Q: Here is a design problem. The target is ferrous iron transport protein A from an Actinomycetota bacterium, and the binder is an antibody Fv with two chains, VH and VL. Residues are numbered sequentially along each chain.

Target sequence: MDLSGTVKNTEEIEEKTVNPGDNKNISAHDTDKHENLKIIIPLAHTKQGKKYRIENINGGHCMNLRLNSLGIVPGDIVKVIYQGYGGPMTLAVKGAKIALGRGIAHKIEVSEQNF

Starting VH and VL: VH: QVQLVQSGAEVKKPGSSVKVSCKASGYTFNRHDMHWVRQAPGQGLEWIGYIPILPGKAEYNQNFKDKATITADESTNTAYMELSSLRSEDTAFYFCARGEEPDDYWGQGTTVTVSS VL: DIQLTQSPSSLSASVGDRVTMSCKSSQSLILPNLGINLLAWYQQKPGKAPKLLIYWGDSLQSGVPSRFSGSGSGTDFTLTISSLQPEDIATYYCHQQYSPDTFGGGTKLEIK

A model of the two together, with the target as the first chain:
């Protein structure tokens, strides 16, 4: 597959946190109202040892297909096994460990998984 | 459109310091990293280091740990690189870059000349 | 640190020639599961910022002429220009992002 970048994402979609969801005493039903407050970050900026929900993949058609084939799919949960600042990171995806370079990890948007 | 605009040329005396700025526009600044690269006259490219804008902790080439300080200011969408204790061998062209593969965005470069 | 050794350091060729140049890494640059190489090729003309030609070892950047191609894997990489053009006068650098980032020493290309 030639990934020359002709189908690469050339535009970033800006996401800002509106309100942090820092309400420790909120019941499970009140937690649903925090969906509008979720913080979306690049996978490249995630913390080691935590789980994240994949929100969007901006890698272009061919790279998105490769990632999907490895189980990296919007809506799914992944765990950050190793966060190698300055180098590749490692995810746990359906029991397999997947190494991603920084460029690809910046194209994957995630939200922190509660509890 | 993504743009990286660097501060202007600097002429400095040995032993002084210089701070080069790189103002970013056209994208969400804190979703990316900023790299700094130098090129001495007639020489190759040297990676100085980078800063992931979040969490904002820079990482450096070992050769530059005692020379360079990389910072970022989210409120102005600007990355900075400061060079301390300048010597003549720090005379170079300095670039900022957002080059997370396959991205390829570079500033226009800043000449820093160190002469007595 | 990962060392990148480029050869030759300079190269002279005629318009229309096939040109190759080498980049050798002290360590493998391949990502296991994706099978891509974290190796890029840049073109730089005097006084200009580098321009990305090839990323992931063999992927052609958008807007770069198809006469440019990258090949190799792991530790040995080649940049090829299939039919040299006058505007290809430049210095070419390989670059790796496996950690920490490093550049090769460059190959200076001149036209006879």
């Amino acid at each position: 597959m030639d990934l020359s970048g002709t189908v690469k994402n050339t535009e970033e979609i800006e996401e800002k946190t509106v309100n942090p969801g820092d309400n420790k005493n909120i019941s499970a039903h009140d937690t649903d109202k925090h969906e509008n407050l979720k913080i979306i970050i690049p996978l490249a900026h995630t913390k080691q040892g935590k789980k994240y929900r994949i929100e969007n993949i901006n890698g272009g058609h061919c790279m998105n297909l490769r990632l999907n084939s490895l189980g990296i799919v919007p809506g799914d949960i992944v765990k950050v096994i190793y966060q190698g600042y300055g180098g590749p990171m490692t995810l746990a995806v359906k029991g397999a460990k997947i190494a991603l370079g920084r460029g690809i990890a910046h194209k994957i948007e995630v939200s922190e998984q509660n509890f | 459109q993504v743009q990286l605009v660097q501060s202007g040329a600097e002429v400095k005396k040995p032993g002084s310091s210089v701070k080069v700025s790189c103002k970013a526009s056209g994208y969400t600044f804190n979703r990316h990293d900023m790299h700094w690269v130098r090129q001495a006259p007639g020489q190759g490219l040297e990676w100085i280091g980078y800063i992931p804008i979040l969490p904002g902790k820079a990482e450096y080439n070992q050769n530059f740990k005692d020379k360079a300080t990389i910072t970022a200011d989210e409120s102005t969408n600007t990355a900075y690189m400061e060079l301390s204790s300048l010597r003549s061998e720090d005379t170079a062209f300095y670039f900022c870059a957002r080059g997370e593969e396959p991205d390829d965005y570079w500033g226009q470069g800043t000449t820093v000349t160190v002469s007595s | 640190d990962i060392q990148l050794t480029q050869s030759p350091s300079s190269l002279s060729a005629s318009v229309g020639d096939r040109v190759t140049m080498s980049c050798k890494s002290s360590q493998s640059l391949i990502l296991p599961n994706l099978g891509i190489n974290l190796l890029a090729w840049y073109q730089q003309k005097p006084g200009k910022a580098p321009k990305l030609l090839i990323y992931w070892g063999d992927s052609l950047q958008s807007g770069v002429p198809s006469r440019f191609s990258g090949s190799g894997s792991g530790t040995d990489f080649t940049l090829t220009i299939s039919s040299l053009q006058p505007e290809d006068i430049a210095t070419y650098y390989c670059h790796q992002q496996y950690s920490p980032d490093t550049f090769g020493g460059g190959t200076k290309l001149e036209i006879k």

What chemical problem does this site pose?

A: It asks for several chemistries at once. The target offers greasy side chains (Met63, Leu67, Leu70, Ile98, Leu100, Ile104), positive charges (Arg66, Arg102, Lys107), a negative one (Glu109) and two histidines (His45, His106). Its loop from Gly84 to Pro88 is rich in glycine, so much of what it presents is backbone. A binder must bury the greasy part without leaving charges and polar groups unpaired. The structures and the binding changes discussed here all come from a prediction model's confidence in the interface; none were measured at the bench.

Q: What's the predicted binding outcome of VH Tyr27→Gln, in CDR-H1?

A: A reduction, by prediction, so the template stays as it was. Neither the original tyrosine nor the new glutamine holds a steady contact with the target. The swap trades an aromatic ring for a smaller polar chain, but the contacts don't explain the loss.

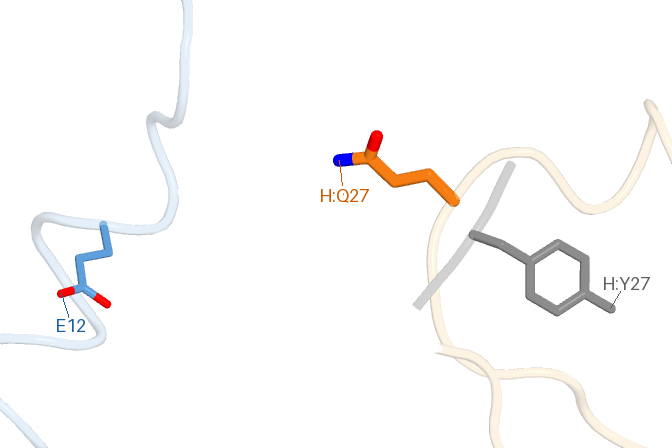
Close-up of VH Tyr27→Gln, with the old side chain in gray, the new one in orange and target residue Glu12 in blue. Here and below, any dashes link polar atoms that lie close in one sampled model; the text follows the consensus of the predictions, so the two can differ.

Q: Answer with up, down, or flat: how does the candidate pairing VH Leu54→Tyr (CDR-H2) with VL Leu31→Tyr (CDR-L1) affect predicted binding?

A: Down, and by a large predicted margin; the template is kept. In the template, VH Leu54 makes a hydrogen bond through its own backbone to target His45, while VL Leu31 packs against target Pro88, Ala99 and Leu100. With both tyrosines in place, the model settles on no trustworthy arrangement, so their new contacts can't be read. Tyrosine's extra bulk and polar hydroxyl may suit the greasy spot under VL Leu31 poorly, but the two swaps can't be separated.

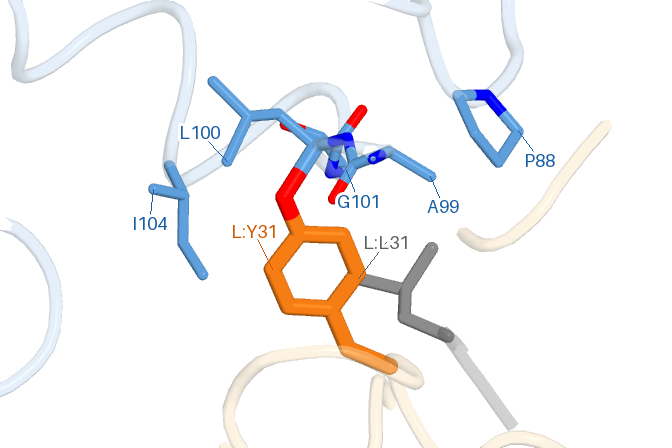
Close-up of VL Leu31→Tyr, with target residues Pro88, Ala99, Leu100, Gly101 and Ile104.

Q: Does joining VL Tyr55→Gly, in the framework beside CDR-L2, with VL Gln97→Leu, in CDR-L3, render the binder less effective at binding the target?

A: Yes, much less effective, according to the model, and the template is unchanged. VL Tyr55 has no steady target contact to lose. VL Gln97 only grazes target Gly86, Gly87, Pro88 and Arg102. Again the candidate's placement is too uncertain to interpret. One possible reason is that leucine offers nothing polar near charged Arg102, but the loss of the tyrosine ring could matter as much.

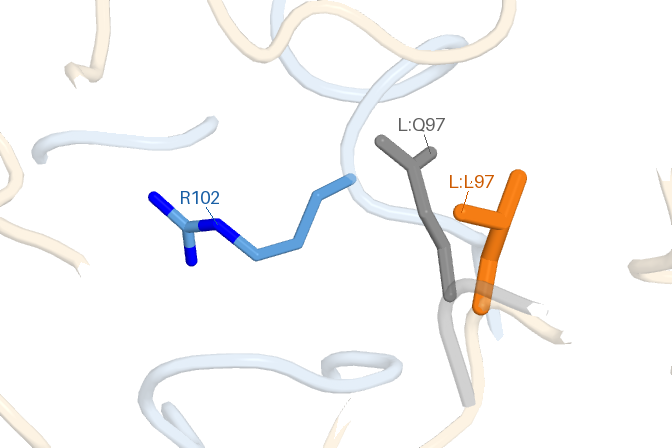
Close-up of VL Gln97→Leu, with target residue Arg102.

Q: What's the likely effect of VH His32→Tyr, in CDR-H1?

A: Likely no real change in predicted binding, so the swap isn't carried forward. Histidine and tyrosine both lie lightly against target His45 and His106. Elsewhere, VH Pro52 gains packing on target Tyr85, and VH Glu100 gains packing and a salt bridge with target Arg102. Those additions look favorable, yet the prediction doesn't reward them. The similar light contact at position 32 fits a flat result.

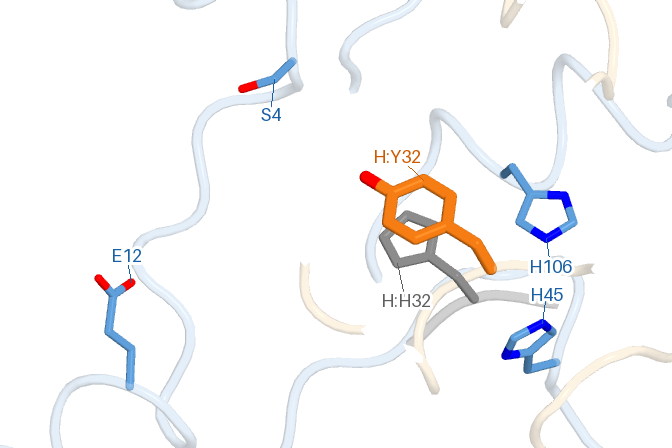
Close-up of VH His32→Tyr, with target residues Ser4, Glu12, His45 and His106.

Q: Would VL Asn33→Gln, in CDR-L1, make the binder better?

A: Probably, yes: the model predicts a plain improvement, and Gln33 joins the template. The asparagine packs on target Ile98, and its side chain hydrogen-bonds to the backbone of Ala99. Glutamine keeps both contacts, adds packing on Leu70 and also hydrogen-bonds to the backbone of Lys97. The likely reason is reach: glutamine has the same amide group on a longer chain.

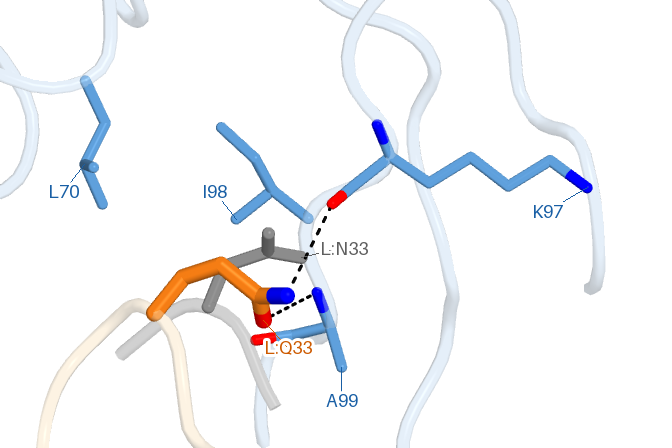
Close-up of VL Asn33→Gln, with target residues Leu70, Lys97, Ile98 and Ala99.

Q: What's the predicted binding outcome of VH Asp33→Pro, in CDR-H1?

A: A reduction, the model expects, and the template stays put. Asp33 hydrogen-bonds to target His45 and His106. Proline only packs on His106, and the binder settles differently. VH Tyr50 loses packing on target Tyr85, VL Ile36 on Met63 and VL Leu38 on Gly101, while the backbone of VL Pro100 gains a hydrogen bond to Arg102. The probable cause is that proline's side chain can't replace the aspartate's hydrogen bonds.

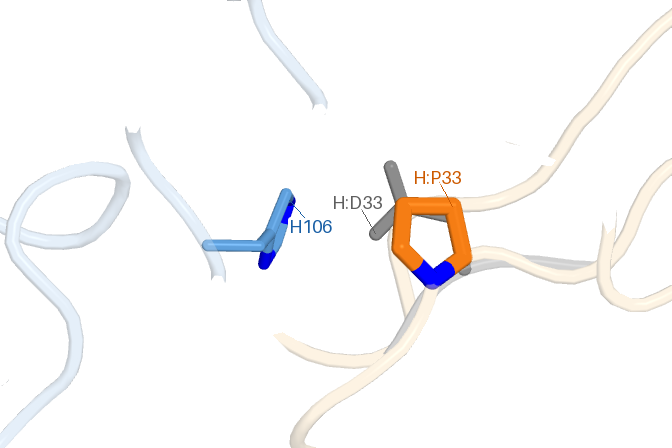
Close-up of VH Asp33→Pro, the old binder laid onto the new pose, with target residue His106.

Q: Up, down, or flat: how does combining VH Pro55→Trp (CDR-H2) with VH Glu100→Asn (CDR-H3) affect predicted binding?

A: Down, in the model's view, so neither swap is kept. Pro55 packs on target Tyr85. Trp55 keeps that, adds packing on His45 and Lys47, and hydrogen-bonds to the backbone of His45. Asn100 replaces Glu100's packing on His106 with a hydrogen bond. Nearby, VH Leu54 trades its backbone hydrogen bond to His45 for packing. Losing the glutamate's negative charge near a positive surface may hurt, but the pair hides which swap is responsible. More contacts at Trp55 don't bring a better prediction.

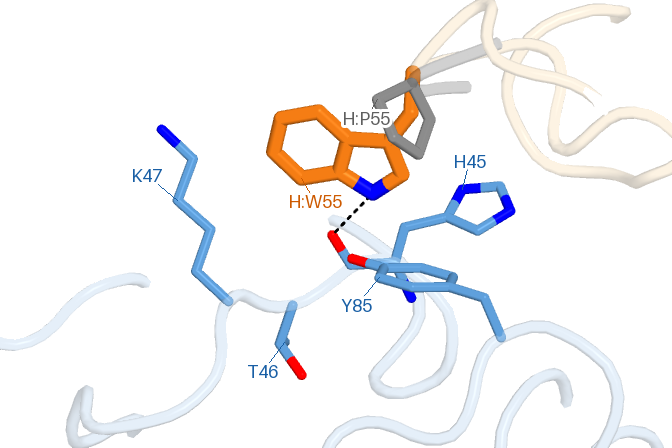
Close-up of VH Pro55→Trp, with target residues His45, Thr46, Lys47 and Tyr85.

Q: Does putting VH Arg31→Tyr (CDR-H1) together with VL Ser99→Glu (CDR-L3) render the binder less effective?

A: Yes, less effective, as predicted, and the template holds. Arg31 hydrogen-bonds to the backbone of target Ile40, packs on Pro42 and forms a salt bridge with Glu109. Tyr31 keeps the first two and gains a backbone hydrogen bond to His106, but loses the salt bridge. VL Ser99 gives up its hydrogen bond to the backbone of Gly86, and Glu99 only skims the loop around it. The binder also shifts, and VH Tyr50 loses packing on Arg102. The lost polar contacts may contribute, though this candidate can't say which swap costs more.

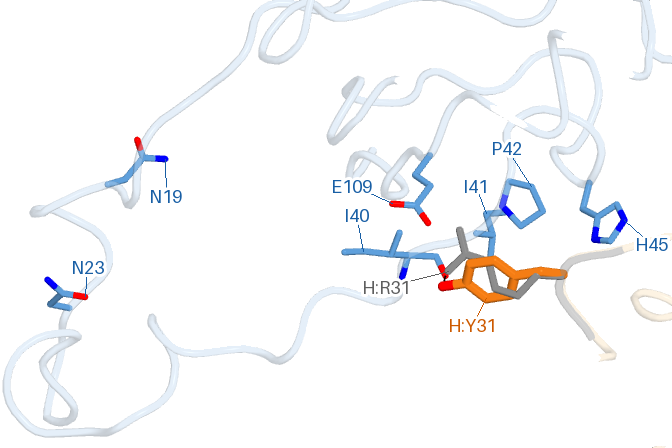
Close-up of VH Arg31→Tyr, with target residues Asn19, Asn23, Ile40, Ile41, Pro42, His45 and Glu109.

Q: What's the likely effect of VH Arg31→Trp, in CDR-H1, by itself?

A: Likely no real change in predicted binding; Arg31 stays in the template. Tryptophan gives up the salt bridge with target Glu109 and the hydrogen bond to Ile40's backbone. In return it packs on Ile40, Ile41, Pro42 and Glu109, and hydrogen-bonds to the backbone of His106. The binder shifts, costing VL Ile36 its packing on Met63 and VL Ser99 its hydrogen bond to Gly86. Broad aromatic packing perhaps offsets the lost charge pair, so that pair doesn't seem indispensable here.

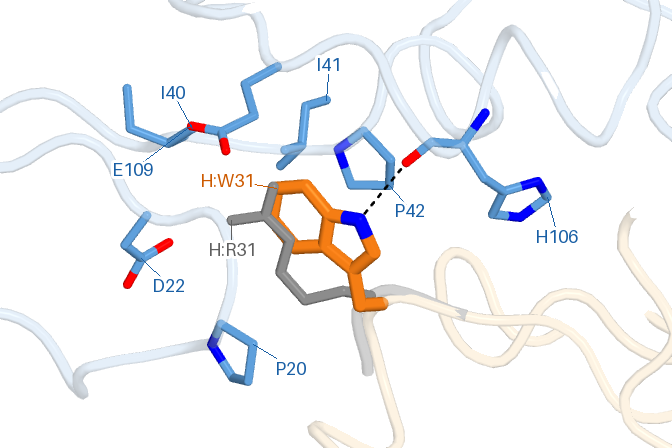
Close-up of VH Arg31→Trp, with target residues Pro20, Asp22, Ile40, Ile41, Pro42, His106 and Glu109.

Q: Would VH Gly26→Glu, in CDR-H1, make the binder better?

A: Probably not; it looks unchanged in the prediction, and Gly26 remains. Neither residue steadily touches the target. The binder moves somewhat, and two hydrogen bonds to target backbone disappear: VH Tyr50's to Tyr85 and VL Ser99's to Gly86. The contacts don't explain why those losses leave the prediction level.

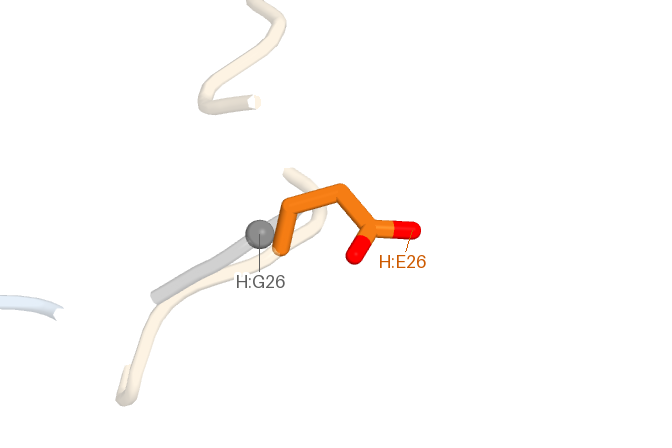
Close-up of VH Gly26→Glu, the old binder laid onto the new pose, with no target residue close enough to be drawn.

Q: What's the predicted binding outcome of VH His32→Leu (CDR-H1) with VH Tyr50→Val (CDR-H2)?

A: A reduction, on the model's reckoning, and the template keeps both original residues. Leu32 gains packing on target His106. Tyr50, however, packs on Tyr85 and Arg102 and hydrogen-bonds to Tyr85's backbone, whereas Val50 merely brushes Tyr85. VL Ile36 and VL Ser99 also lose their contacts with Met63 and Gly86. Valine's small, nonpolar side chain can't replace tyrosine's ring and hydroxyl, a plausible reason for the drop, although the two swaps came together.

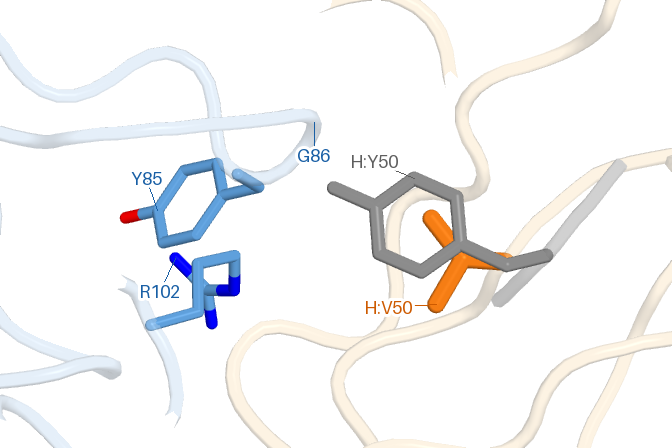
Close-up of VH Tyr50→Val, with target residues Tyr85, Gly86 and Arg102.

Q: Up, down, or flat: how does the candidate with VL Gln33→Phe and VL Leu34→Phe, both in CDR-L1, affect predicted binding?

A: Down, with a large predicted loss; the template is untouched. Phe33 packs on target Arg66 and Leu70 but loses Gln33's packing on Ile98 and its hydrogen bonds to the backbone of Lys97 and Ala99. Phe34 still packs on Arg66, Leu67 and Leu100 and reaches Ile104, but drops Leu70 and the backbone hydrogen bond to Arg66. The binder shifts, and VL Trp56 loses packing on Ile104. Phenylalanine's side chain can't make the glutamine's hydrogen bonds, which probably matters, but the swaps' shares are unknown.

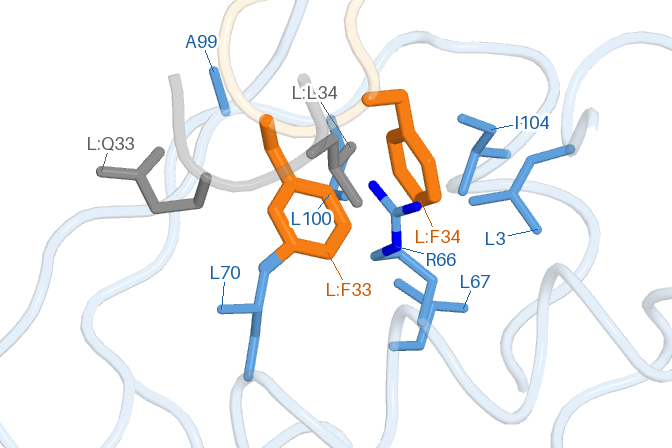
Close-up of VL Gln33→Phe and VL Leu34→Phe, with target residues Leu3, Arg66, Leu67, Leu70, Ala99, Leu100 and Ile104.

Q: Does pairing VL Leu34→Asp (CDR-L1) with VL Tyr98→Phe (CDR-L3) render the binder less effective?

A: No; equally effective, as far as the model can tell, so the template doesn't change. Leu34 packs on target Leu67, Leu70 and Leu100. Asp34 gives that up for a salt bridge with Arg66, while keeping the backbone hydrogen bond to the same residue. Phe98 packs on Pro88 just as Tyr98 does. Other contacts come and go as the binder shifts. The new charge pair may compensate for the lost greasy packing.

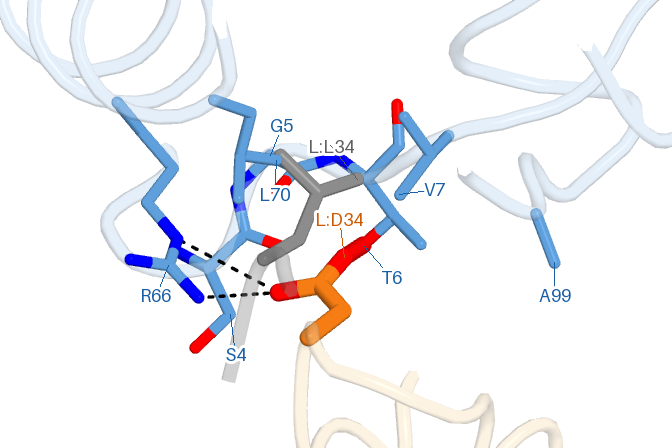
Close-up of VL Leu34→Asp, with target residues Ser4, Gly5, Thr6, Val7, Arg66, Leu70 and Ala99.

Q: What's the likely effect of VH Gly99→Leu plus VH Pro102→Ala, both in CDR-H3?

A: Likely a gain in binding, by prediction, and both swaps enter the template. Neither new side chain steadily touches the target, and Ala102 even loses Pro102's packing on Lys107. The visible gain is next door: VH Glu101 now packs on target Gly101 and hydrogen-bonds to the backbone of Arg102 and Gly103. VH Tyr50 loses packing on Tyr85. Perhaps the swaps let the loop present Glu101 better, but that is indirect, and neither can claim the credit.

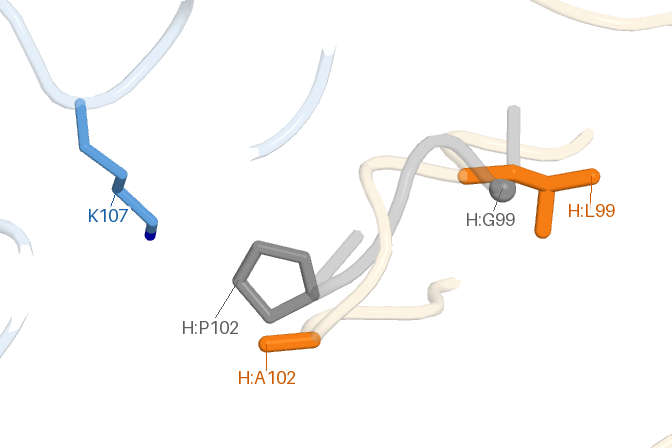
Close-up of VH Gly99→Leu and VH Pro102→Ala, with target residue Lys107.

Q: Would VH Glu101→Asp (CDR-H3) with VL Gln97→Asp (CDR-L3) make the binder better?

A: Probably, yes; the model favors it, and both swaps join the template. VH Asp101 keeps packing on target Gly103 and the hydrogen bond to Ile104's backbone, but loses Glu101's contacts with Gly101 and with the backbone of Arg102 and Gly103. VL Asp97 turns Gln97's glancing contact into packing and a salt bridge with Arg102. After a shift, VL Asp101 also pairs with Arg102, VH Leu99 gives it a backbone hydrogen bond, and VH Tyr50 regains Tyr85. Negative charge beside Arg102 is the likeliest help, though the swaps weren't tested apart.

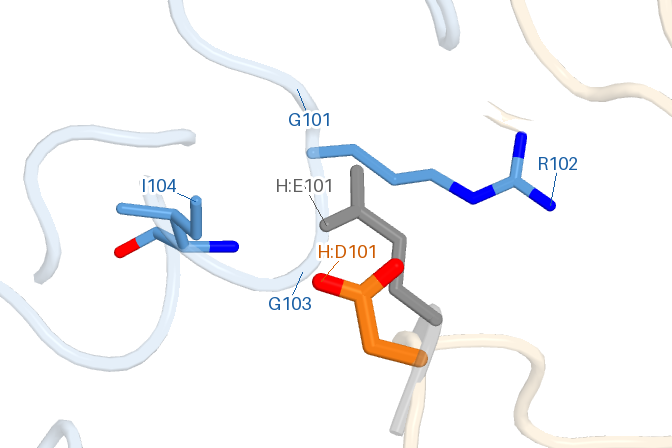
Close-up of VH Glu101→Asp, with target residues Gly101, Arg102, Gly103 and Ile104.

Q: What's the predicted binding outcome of VH Leu54→Phe, in CDR-H2?

A: No meaningful shift is predicted, so Leu54 stays. Phe54 keeps the backbone hydrogen bond to target His45 and adds packing on Pro20. The preserved backbone contact fits a level result; the extra packing brings no visible benefit.

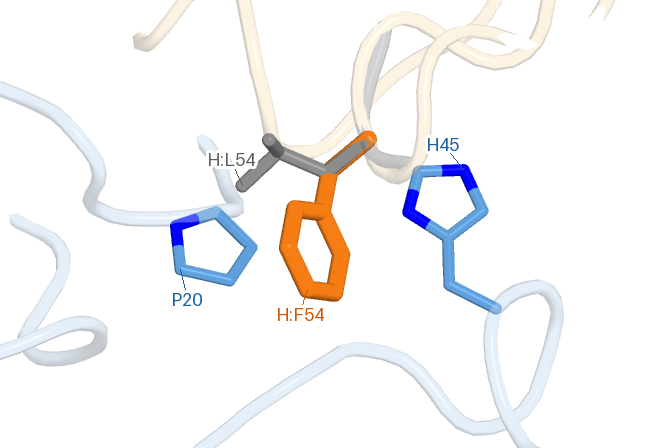
Close-up of VH Leu54→Phe, the old binder laid onto the new pose, with target residues Pro20 and His45.

Q: Which design is the overall best, then?

A: The template built by the VH Glu101→Asp and VL Gln97→Asp candidate. It also carries VL Asn33→Gln, VH Gly99→Leu and VH Pro102→Ala, and it is predicted to bind far better than the start.

Final VH and VL: VH: QVQLVQSGAEVKKPGSSVKVSCKASGYTFNRHDMHWVRQAPGQGLEWIGYIPILPGKAEYNQNFKDKATITADESTNTAYMELSSLRSEDTAFYFCARLEDADDYWGQGTTVTVSS VL: DIQLTQSPSSLSASVGDRVTMSCKSSQSLILPQLGINLLAWYQQKPGKAPKLLIYWGDSLQSGVPSRFSGSGSGTDFTLTISSLQPEDIATYYCHQDYSPDTFGGGTKLEIK

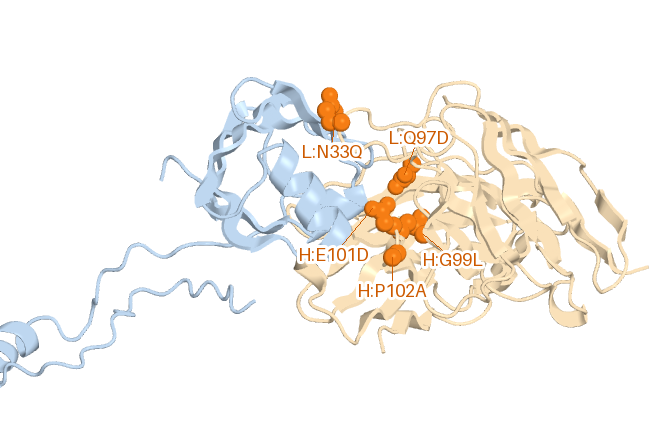
The whole final complex, with the target in pale blue, the binder in pale orange and the side chains that differ from the start as orange spheres.

Q: What does this target want from a binder?

A: The predictions favor matching each patch with its own chemistry. At VL 33, a long polar side chain suits the backbone of target Lys97 and Ala99: glutamine beats asparagine, and phenylalanine fails in a pair. Around Arg102, acids at VL 97 and VL 101 look useful, though Asp97 arrived with another swap.

VH Asp33 should stay polar to meet His45 and His106. VH Tyr50 seems worth keeping against Tyr85 and Gly86, though valine was tried only in a pair. VL Leu31 covers Pro88, Ala99 and Leu100, and its tyrosine version failed only in company.

Some positions are more forgiving. VH 31 accepts arginine or tryptophan, VH 54 leucine or phenylalanine, and VH 32 histidine or tyrosine. VL 34 tolerates leucine or, alongside Phe98, aspartate near Arg66. In CDR-H3, Leu99, Asp101 and Ala102 belong to the favored design, but their separate shares are unknown.

What to avoid is swapping a hydrogen-bonding side chain for one that can only pack, or counting contacts as proof: several candidates gain them without any predicted benefit. Even residues that don't touch the target, such as VH Tyr27, can matter to the prediction.